Minibinder design against a GNAT family N-acetyltransferase

The starting design is a 65-residue minibinder whose two helices lie against a GNAT family N-acetyltransferase from the Bacteroidota/Chlorobiota group, with a short C-terminal tail reaching further in. All structures and binding effects here are computed, not measured, and may be mistaken.

Target: MTIRQATVADYDRIAQLFRNTILNVNIRHYSPEQVKVWSERVKDTPRWLRKITDQYFLLVEDGDELQGMGSITPDGYLDMMYVSHLHQGKGIARMLVEKLEAFARKREVSLIRVDVSLTARPFFERMGFRIVRPQKVEMDGLIFDNFVMEKQL

Starting design: MKLTPEEEEEIERKIRILYDRLVFLRRERRKAPDGSPEAERIDAQKERLREKIEAYRRLMGDPPV

Computed backbone of the complex, before any changes:
Amino acid sequence: MTIRQATVADYDRIAQLFRNTILNVNIRHYSPEQVKVWSERVKDTPRWLRKITDQYFLLVEDGDELQGMGSITPDGYLDMMYVSHLHQGKGIARMLVEKLEAFARKREVSLIRVDVSLTARPFFERMGFRIVRPQKVEMDGLIFDNFVMEKQL
Amino acid sequence: MKLTPEEEEEIERKIRILYDRLVFLRRERRKAPDGSPEAERIDAQKERLREKIEAYRRLMGDPPV
């Protein structure tokens, strides 16, 4: 198991991980229609290539298998945190958050903010993030309940 | 809200510019003594840039984690 920074060459595997995690994990808390709409956000290829190039974007791999990903923007927004439904409970998300926090501290970013799904909320609470507020986000005509959460470093 | 491809590309360019400015301001902040008027001015500038980036992210409709 290794952690490395993503490049644009990883886009297809990143997109597959994004879709598969949402369809297989987030379905626990969101309707089939919601997870479909959410999973399709990765079809905006130019947007996702920008995320890969502009953010500190980490991949967790074991051989050829992409098991998880996490990313943080230069301003301290934790944008990606997705762990394969086949590799849950292995500490991958914790390892990613710890690496992203270390990057933020090295860059003197003192506050991390994240938009957290109903599914991911318990994990972020365990990592020391607190809820700033609940929010409702619209994607393609559907409303998604989630939370703004933050952590002071 | 649904953006055109052209609108989305323009917002992405603006975000990249703001990221570059934040990197520059963090470097300049390291040179300023804590509590100095220069440090306070730089911190205020960084906060304004973060607010702009957050507003752009809401327009882009980025999904949660």

The binder's first helix runs from target Arg47 and Arg50, past Thr73 to Asp75, to Glu108. Its second helix meets target Asp75 and Tyr77, and its tail ends among aromatic and methionine side chains. Each candidate is made from, and compared with, the reference, meaning the best design so far. Swaps are always in the binder.

1. The swap is valine 65 to arginine. This terminal valine nestles among target Met80, Met81, Val114, Val116 and Phe124, while its backbone hydrogen-bonds to Asp115 and Ser117. Predicted binding is weaker. The arginine keeps the backbone bonds and forms a salt bridge with target Asp79, but loses Met81, Val116 and Phe124. The new charge pair probably cannot make up for the lost hydrophobic fit.

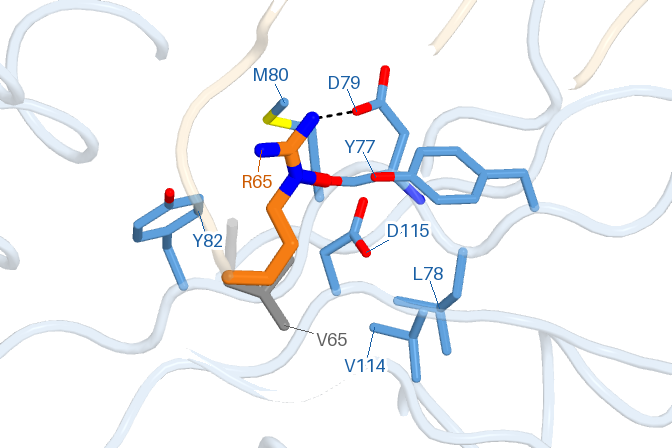
Valine 65 to arginine near target Asp79, Met80 and Val114, with the old side chain gray, the new one orange and target residues blue. In every panel, a dashed line is a polar contact in that particular model; only those that persist from model to model count as bonds in the text.

2. Four swaps come together: glutamate 12 to aspartate, arginine 50 to aspartate, proline 64 to glutamate and valine 65 to alanine. Glu12 pairs with target Arg47, and the binder's Arg50 grazes target Asp75. Pro64 rests against target Trp38, Asp115 and Asn146, and Val65 fills the hydrophobic pocket. The candidate is expected to be a much weaker binder, and it cannot be placed reliably on the target. Loss of the tail's nonpolar contacts is a plausible cause, though no swap is isolated.

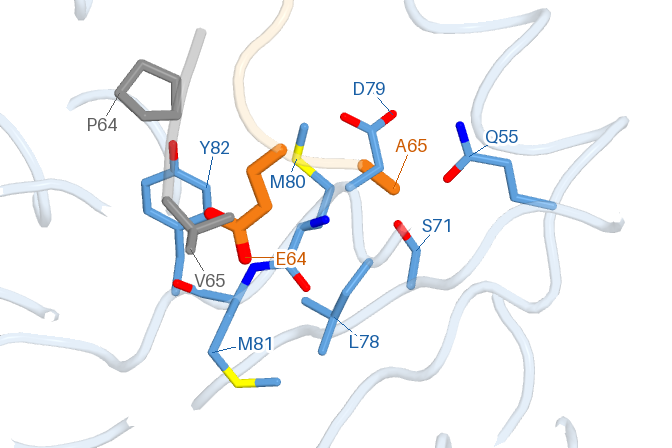
Valine 65 to alanine and proline 64 to glutamate, laid onto the earlier pose near target Asp79, Met80 and Tyr82.

3. This candidate changes arginine 57 to leucine, glycine 61 to glutamine, proline 64 to arginine and valine 65 to tyrosine. Arg57 leans on target Tyr77, Gly61 brushes target Arg41 and Met139, and the last two residues sit by target Trp38 and Met80, respectively. Predicted binding is far weaker, with no dependable placement. Larger side chains may crowd the tail's site, but the arginine's removal could also contribute.

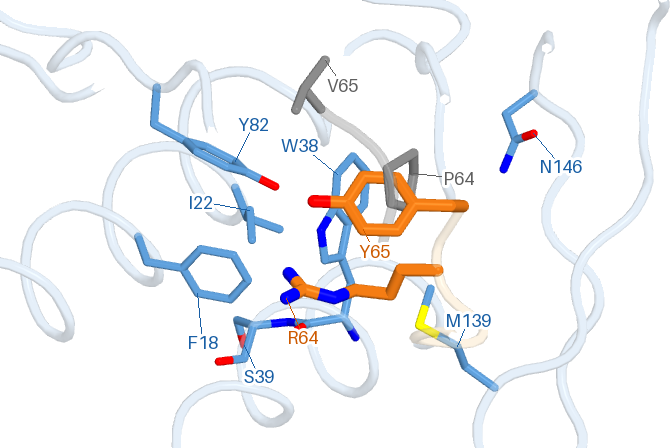
Valine 65 to tyrosine and proline 64 to arginine, superimposed on the earlier pose near target Phe18, Trp38 and Tyr82.

4. The swaps are isoleucine 15 to lysine, arginine 16 to glycine, tyrosine 19 to phenylalanine and proline 63 to histidine. On the target, Ile15 skims Arg47, Arg16 meets Asp54, Tyr19 covers Asp54, Thr73 and Pro74, and Pro63 lies against Phe18, Trp38 and Met139. A much weaker binder is expected, and its position is uncertain. Glycine may loosen the helix, lysine may repel target Arg47, or histidine may disturb the tail; these effects cannot be separated.

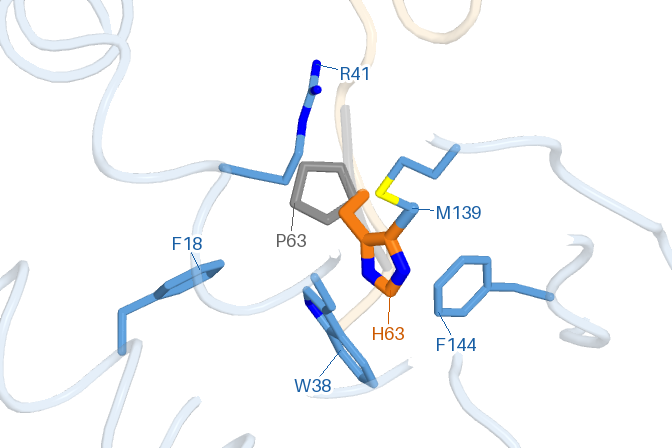
Proline 63 to histidine, with target Phe18, Trp38 and Met139.

5. Next is isoleucine 53 to phenylalanine, on the second helix, where the isoleucine touches target Asp75. Predicted binding is stronger, and this candidate becomes the reference. The ring keeps that contact and reaches target Tyr77, while the binder's Pro64 gains contact with target Val116 and Ser117. The longer reach may help, as may replacing a beta-branched residue with one more comfortable in a helix.

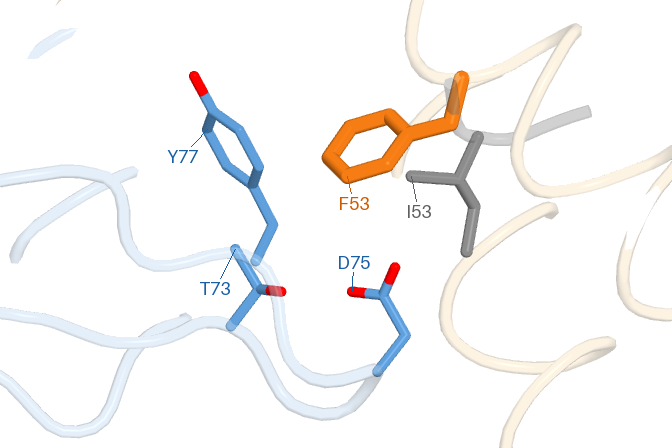
Isoleucine 53 to phenylalanine, with target Thr73, Asp75 and Tyr77.

6. The swap is glutamate 8 to lysine. The glutamate, early in the first helix, sits close to the similarly charged target Asp44. The candidate is expected to be a stronger binder, so Lys8 joins Phe53 in the reference. The lysine forms a salt bridge with Asp44, and turning repulsion into attraction is the likely benefit. Bridges also appear from binder Glu54 to target Arg113 and from binder Arg57 to target Asp79.

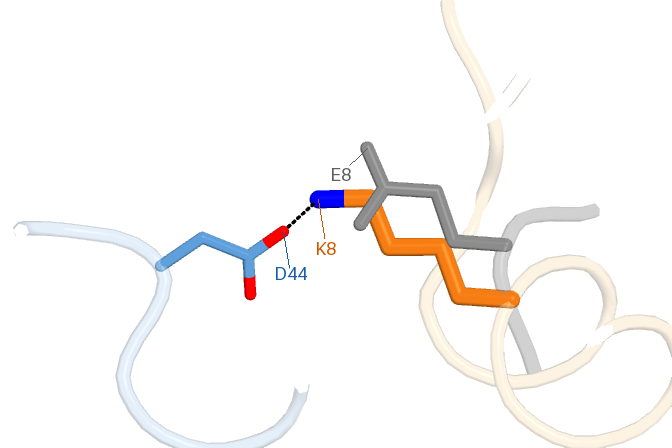
Glutamate 8 to lysine, beside target Asp44.

7. This candidate changes arginine 50 to histidine, at a binder position that only grazes target Leu111 and Arg113. Predicted binding is about the same, and the reference stays. The histidine lies against Arg113 and hydrogen-bonds to it, but the bridges from binder Glu54 to Arg113 and from binder Arg57 to target Asp79 disappear. The gains and losses may cancel.

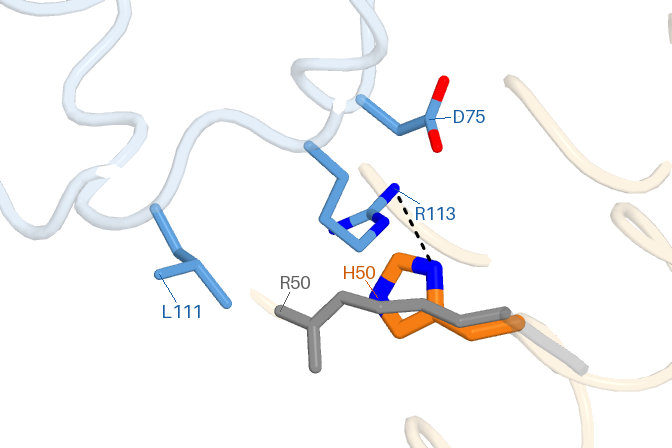
Arginine 50 to histidine, with target Asp75, Leu111 and Arg113.

8. The swap is arginine 57 to asparagine. In the reference, this arginine lies along target Tyr77 and bridges Asp79 and Asp115, despite the nearby positive charge of Lys51. Predicted binding becomes much weaker. The asparagine hydrogen-bonds to target Arg47 but keeps none of the old contacts, and binder Lys8 loses its bridge to target Asp44. A short, neutral side chain apparently cannot serve this acidic patch.

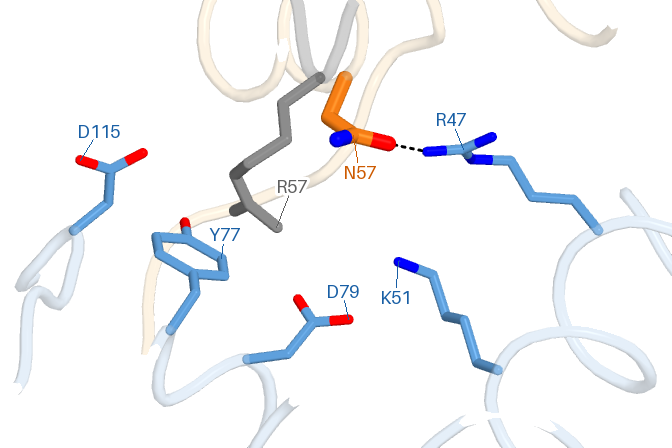
Arginine 57 to asparagine, among target Arg47, Tyr77, Asp79 and Asp115.

9. Here proline 64 to arginine is tested alone. The proline fits against target Trp38, Asp115, Ser117 and Asn146, with a backbone hydrogen bond to Tyr82. The result is expected to be a far weaker binder, and no trustworthy bound arrangement emerges. Proline's compact ring and restricted backbone probably hold the tail in a shape that fits. This swap alone could account for the outcome of candidate 3.

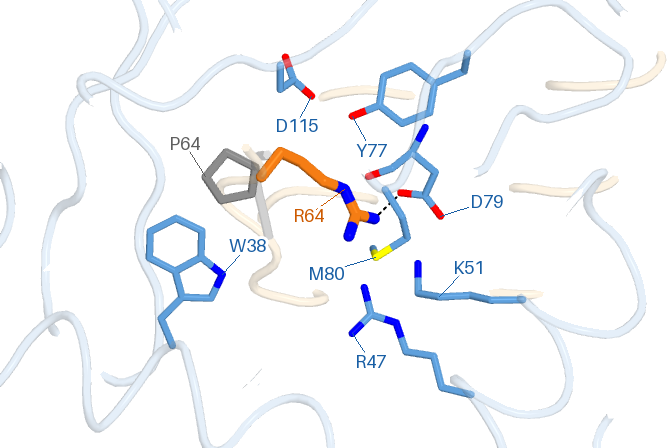
Proline 64 to arginine, with target Trp38, Asp79 and Asp115.

10. The swap is proline 5 to glutamine, near the start of the first helix, where the proline has no lasting contact with the target. Predicted binding is essentially unchanged, and the swap is not kept. The glutamine merely brushes target Pro46, so the position seems too peripheral to matter much.

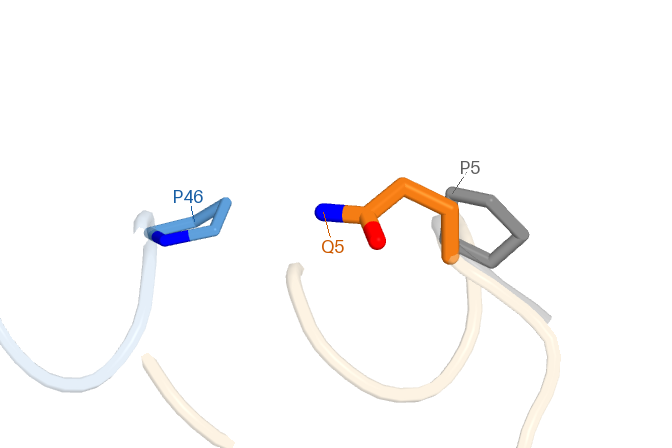
Proline 5 to glutamine, near target Pro46.

11. This candidate changes arginine 57 to tryptophan, replacing the side chain that lies along target Tyr77 and pairs with Asp79 and Asp115. It is expected to be a much weaker binder. The tryptophan contacts target Arg47, Tyr77 and Asp79 and hydrogen-bonds to Asp79, but cannot form salt bridges. Taken with the asparagine result, this suggests that positive charge matters here and that bulk and hydrogen bonding do not replace it.

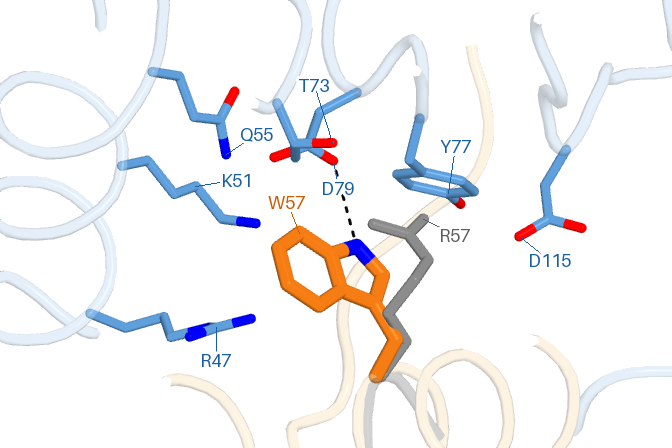
Arginine 57 to tryptophan, among target Arg47, Tyr77, Asp79 and Asp115.

12. The swaps are tyrosine 19 to glutamine, glutamate 47 to proline, phenylalanine 53 to leucine and proline 63 to phenylalanine. On the target, Tyr19 covers Thr73 to Asp75, Glu47 pairs with Arg113, Phe53 meets Tyr77, and Pro63 touches Phe18, Trp38 and Met139. Predicted binding is far weaker, and the binder shifts. Phe63 finds new neighbors, including target Tyr30 and Phe144, but Gln19 keeps only Asp75, Leu53 hardly reaches the target, and Pro47 makes no steady contact. Binder Arg57 and Arg58 also lose their bridges to target Asp115. A proline within the helix or a bulkier tail could explain the shift.

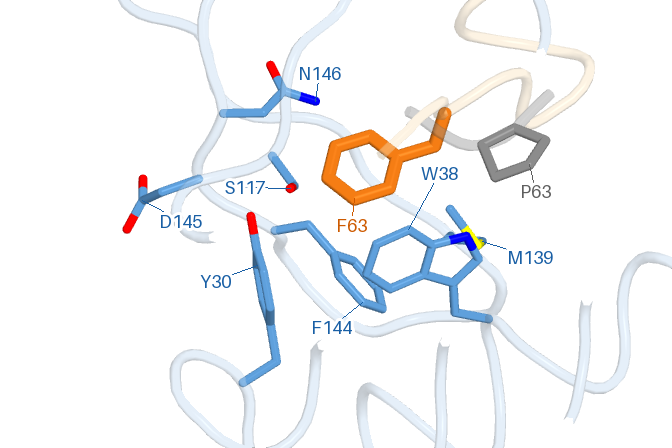
Proline 63 to phenylalanine, with target Tyr30, Trp38, Met139 and Phe144.

13. The swap is phenylalanine 53 to glutamate, removing the ring that rests on target Tyr77. Predicted binding stays roughly level, and Phe53 is retained. The glutamate bridges target Arg113, taking over from binder Glu47 and Glu54, while binder Arg50 pairs with target Asp75. An aromatic ring therefore seems optional here, with rearranged charge pairs perhaps compensating for its loss.

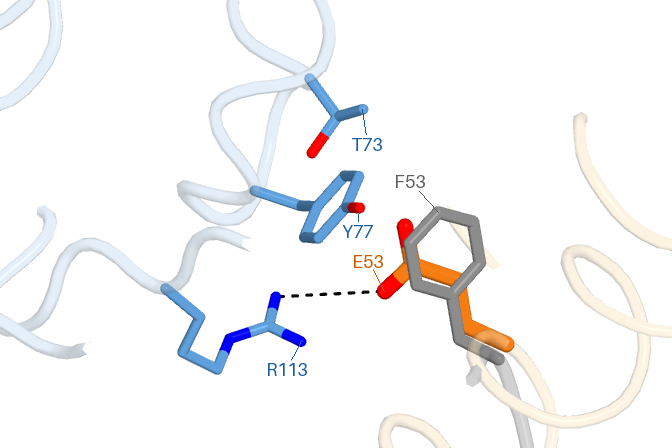
Phenylalanine 53 to glutamate, with target Thr73, Tyr77 and Arg113.

14. This candidate changes glutamate 47 to alanine, where the glutamate forms a salt bridge with target Arg113. It is expected to bind about as well as the reference, which stays in place. The alanine has no regular contact with the target. The bridge may be dispensable because binder Glu54 also pairs with Arg113.

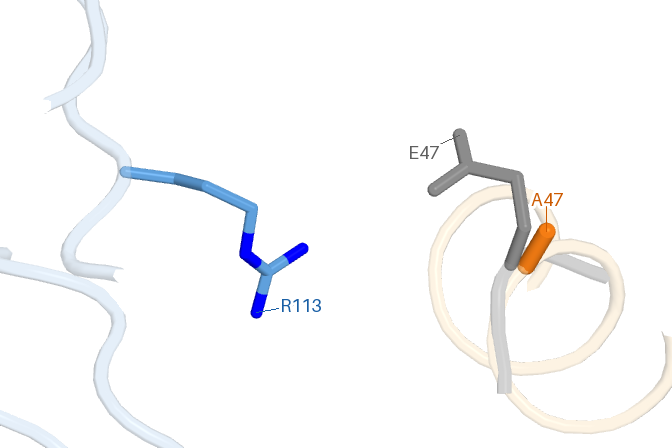
Glutamate 47 to alanine, near target Arg113.

15. The swaps are lysine 8 to glutamate, isoleucine 15 to valine, glutamate 47 to isoleucine and arginine 57 to glutamine. On the target, Lys8 pairs with Asp44, Ile15 skims Arg47, Glu47 pairs with Arg113, and Arg57 bridges Asp79 and Asp115. Predicted binding is much weaker, and the binder's placement is unresolved. Undoing the Lys8 swap and neutralizing position 57 are the likeliest causes, judging from the earlier single swaps.

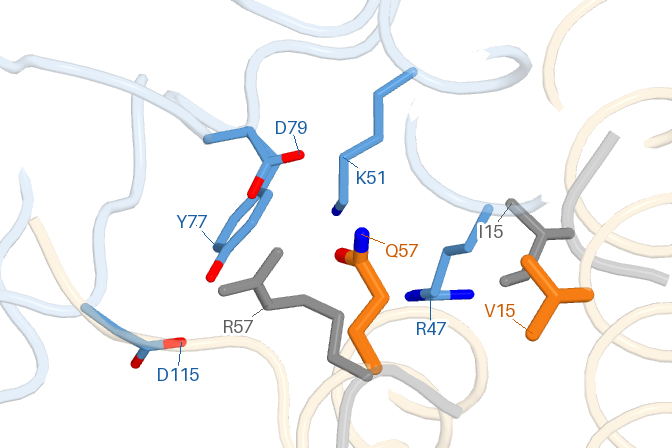
Arginine 57 to glutamine and isoleucine 15 to valine, with target Arg47, Tyr77, Asp79 and Asp115.

16. Four swaps fall on the first helix: glutamate 9 to alanine, tyrosine 19 to tryptophan, leucine 22 to histidine and arginine 30 to lysine. On the target, Glu9 pairs with Arg50, Tyr19 covers Thr73 to Asp75, Leu22 touches Asp75, and Arg30 pairs with Glu108. A stronger binder is expected, and all four swaps enter the reference. Trp19 keeps the tyrosine's contacts, reaches target Asp54 and hydrogen-bonds to Asp75. His22 and Lys30 keep their predecessors' partners, while Ala9 gives up the bridge. The larger ring and its hydrogen bond offer a plausible explanation, but the gain belongs to the group of swaps.

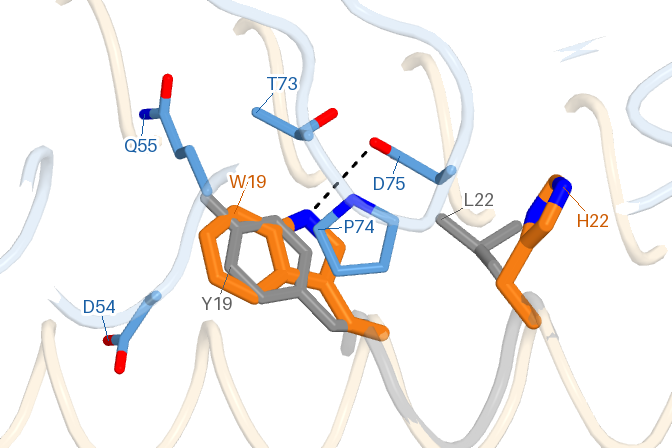
Tyrosine 19 to tryptophan and leucine 22 to histidine, with target Asp54, Thr73, Pro74 and Asp75.

17. The swap is tryptophan 19 to glutamine, replacing the ring that spans target Asp54 and Thr73 to Asp75. Predicted binding is weaker. The glutamine makes only glancing contact with Thr73 and Asp75, and binder Arg26 loses its hydrogen bond to the backbone of target Pro74. This suggests that a broad ring is useful here, though it does not show that tryptophan alone beats tyrosine.

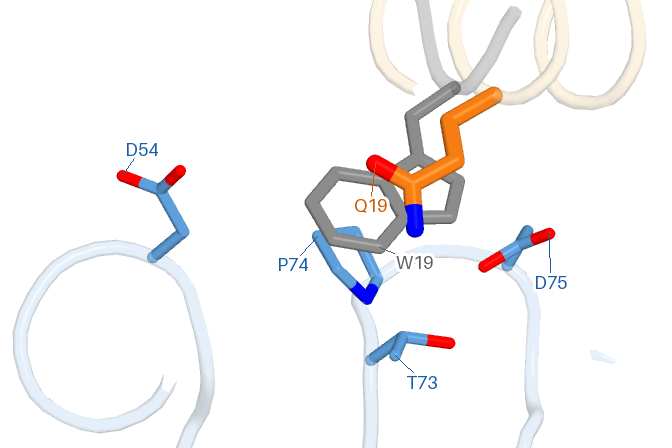
Tryptophan 19 to glutamine, with target Asp54, Thr73, Pro74 and Asp75.

The best design overall is candidate 16, which carries Lys8, Ala9, Trp19, His22, Lys30 and Phe53. Its interface is modelled with confidence, and its predicted binding is much stronger than that of the starting design.

Final design: MKLTPEEKAEIERKIRILWDRHVFLRRERKKAPDGSPEAERIDAQKERLREKFEAYRRLMGDPPV

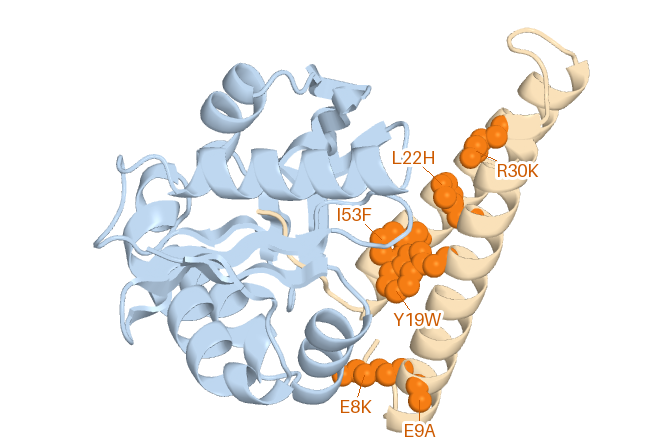
The final complex, with the target pale blue, the binder pale orange and side chains that differ from the start as orange spheres.

Against this target, the predictions favor a compact, nonpolar tail: Pro64 against target Trp38, and Val65 in the pocket formed by target Met80, Met81, Val114, Val116 and Phe124. Binder Pro63 also stays, though it is never swapped alone. On the helices, they favor arginine at binder position 57 for target Asp79 and Asp115, lysine at 8 opposite target Asp44, and a broad aromatic ring at 19 over target Thr73 to Asp75. Binder position 53 does better with phenylalanine than isoleucine and also accepts glutamate, while positions 5, 47 and 50 tolerate the single swaps tried. The predictions argue against arginine at binder positions 64 and 65, a neutral residue at 57, an acid at 8 and a small polar side chain at 19.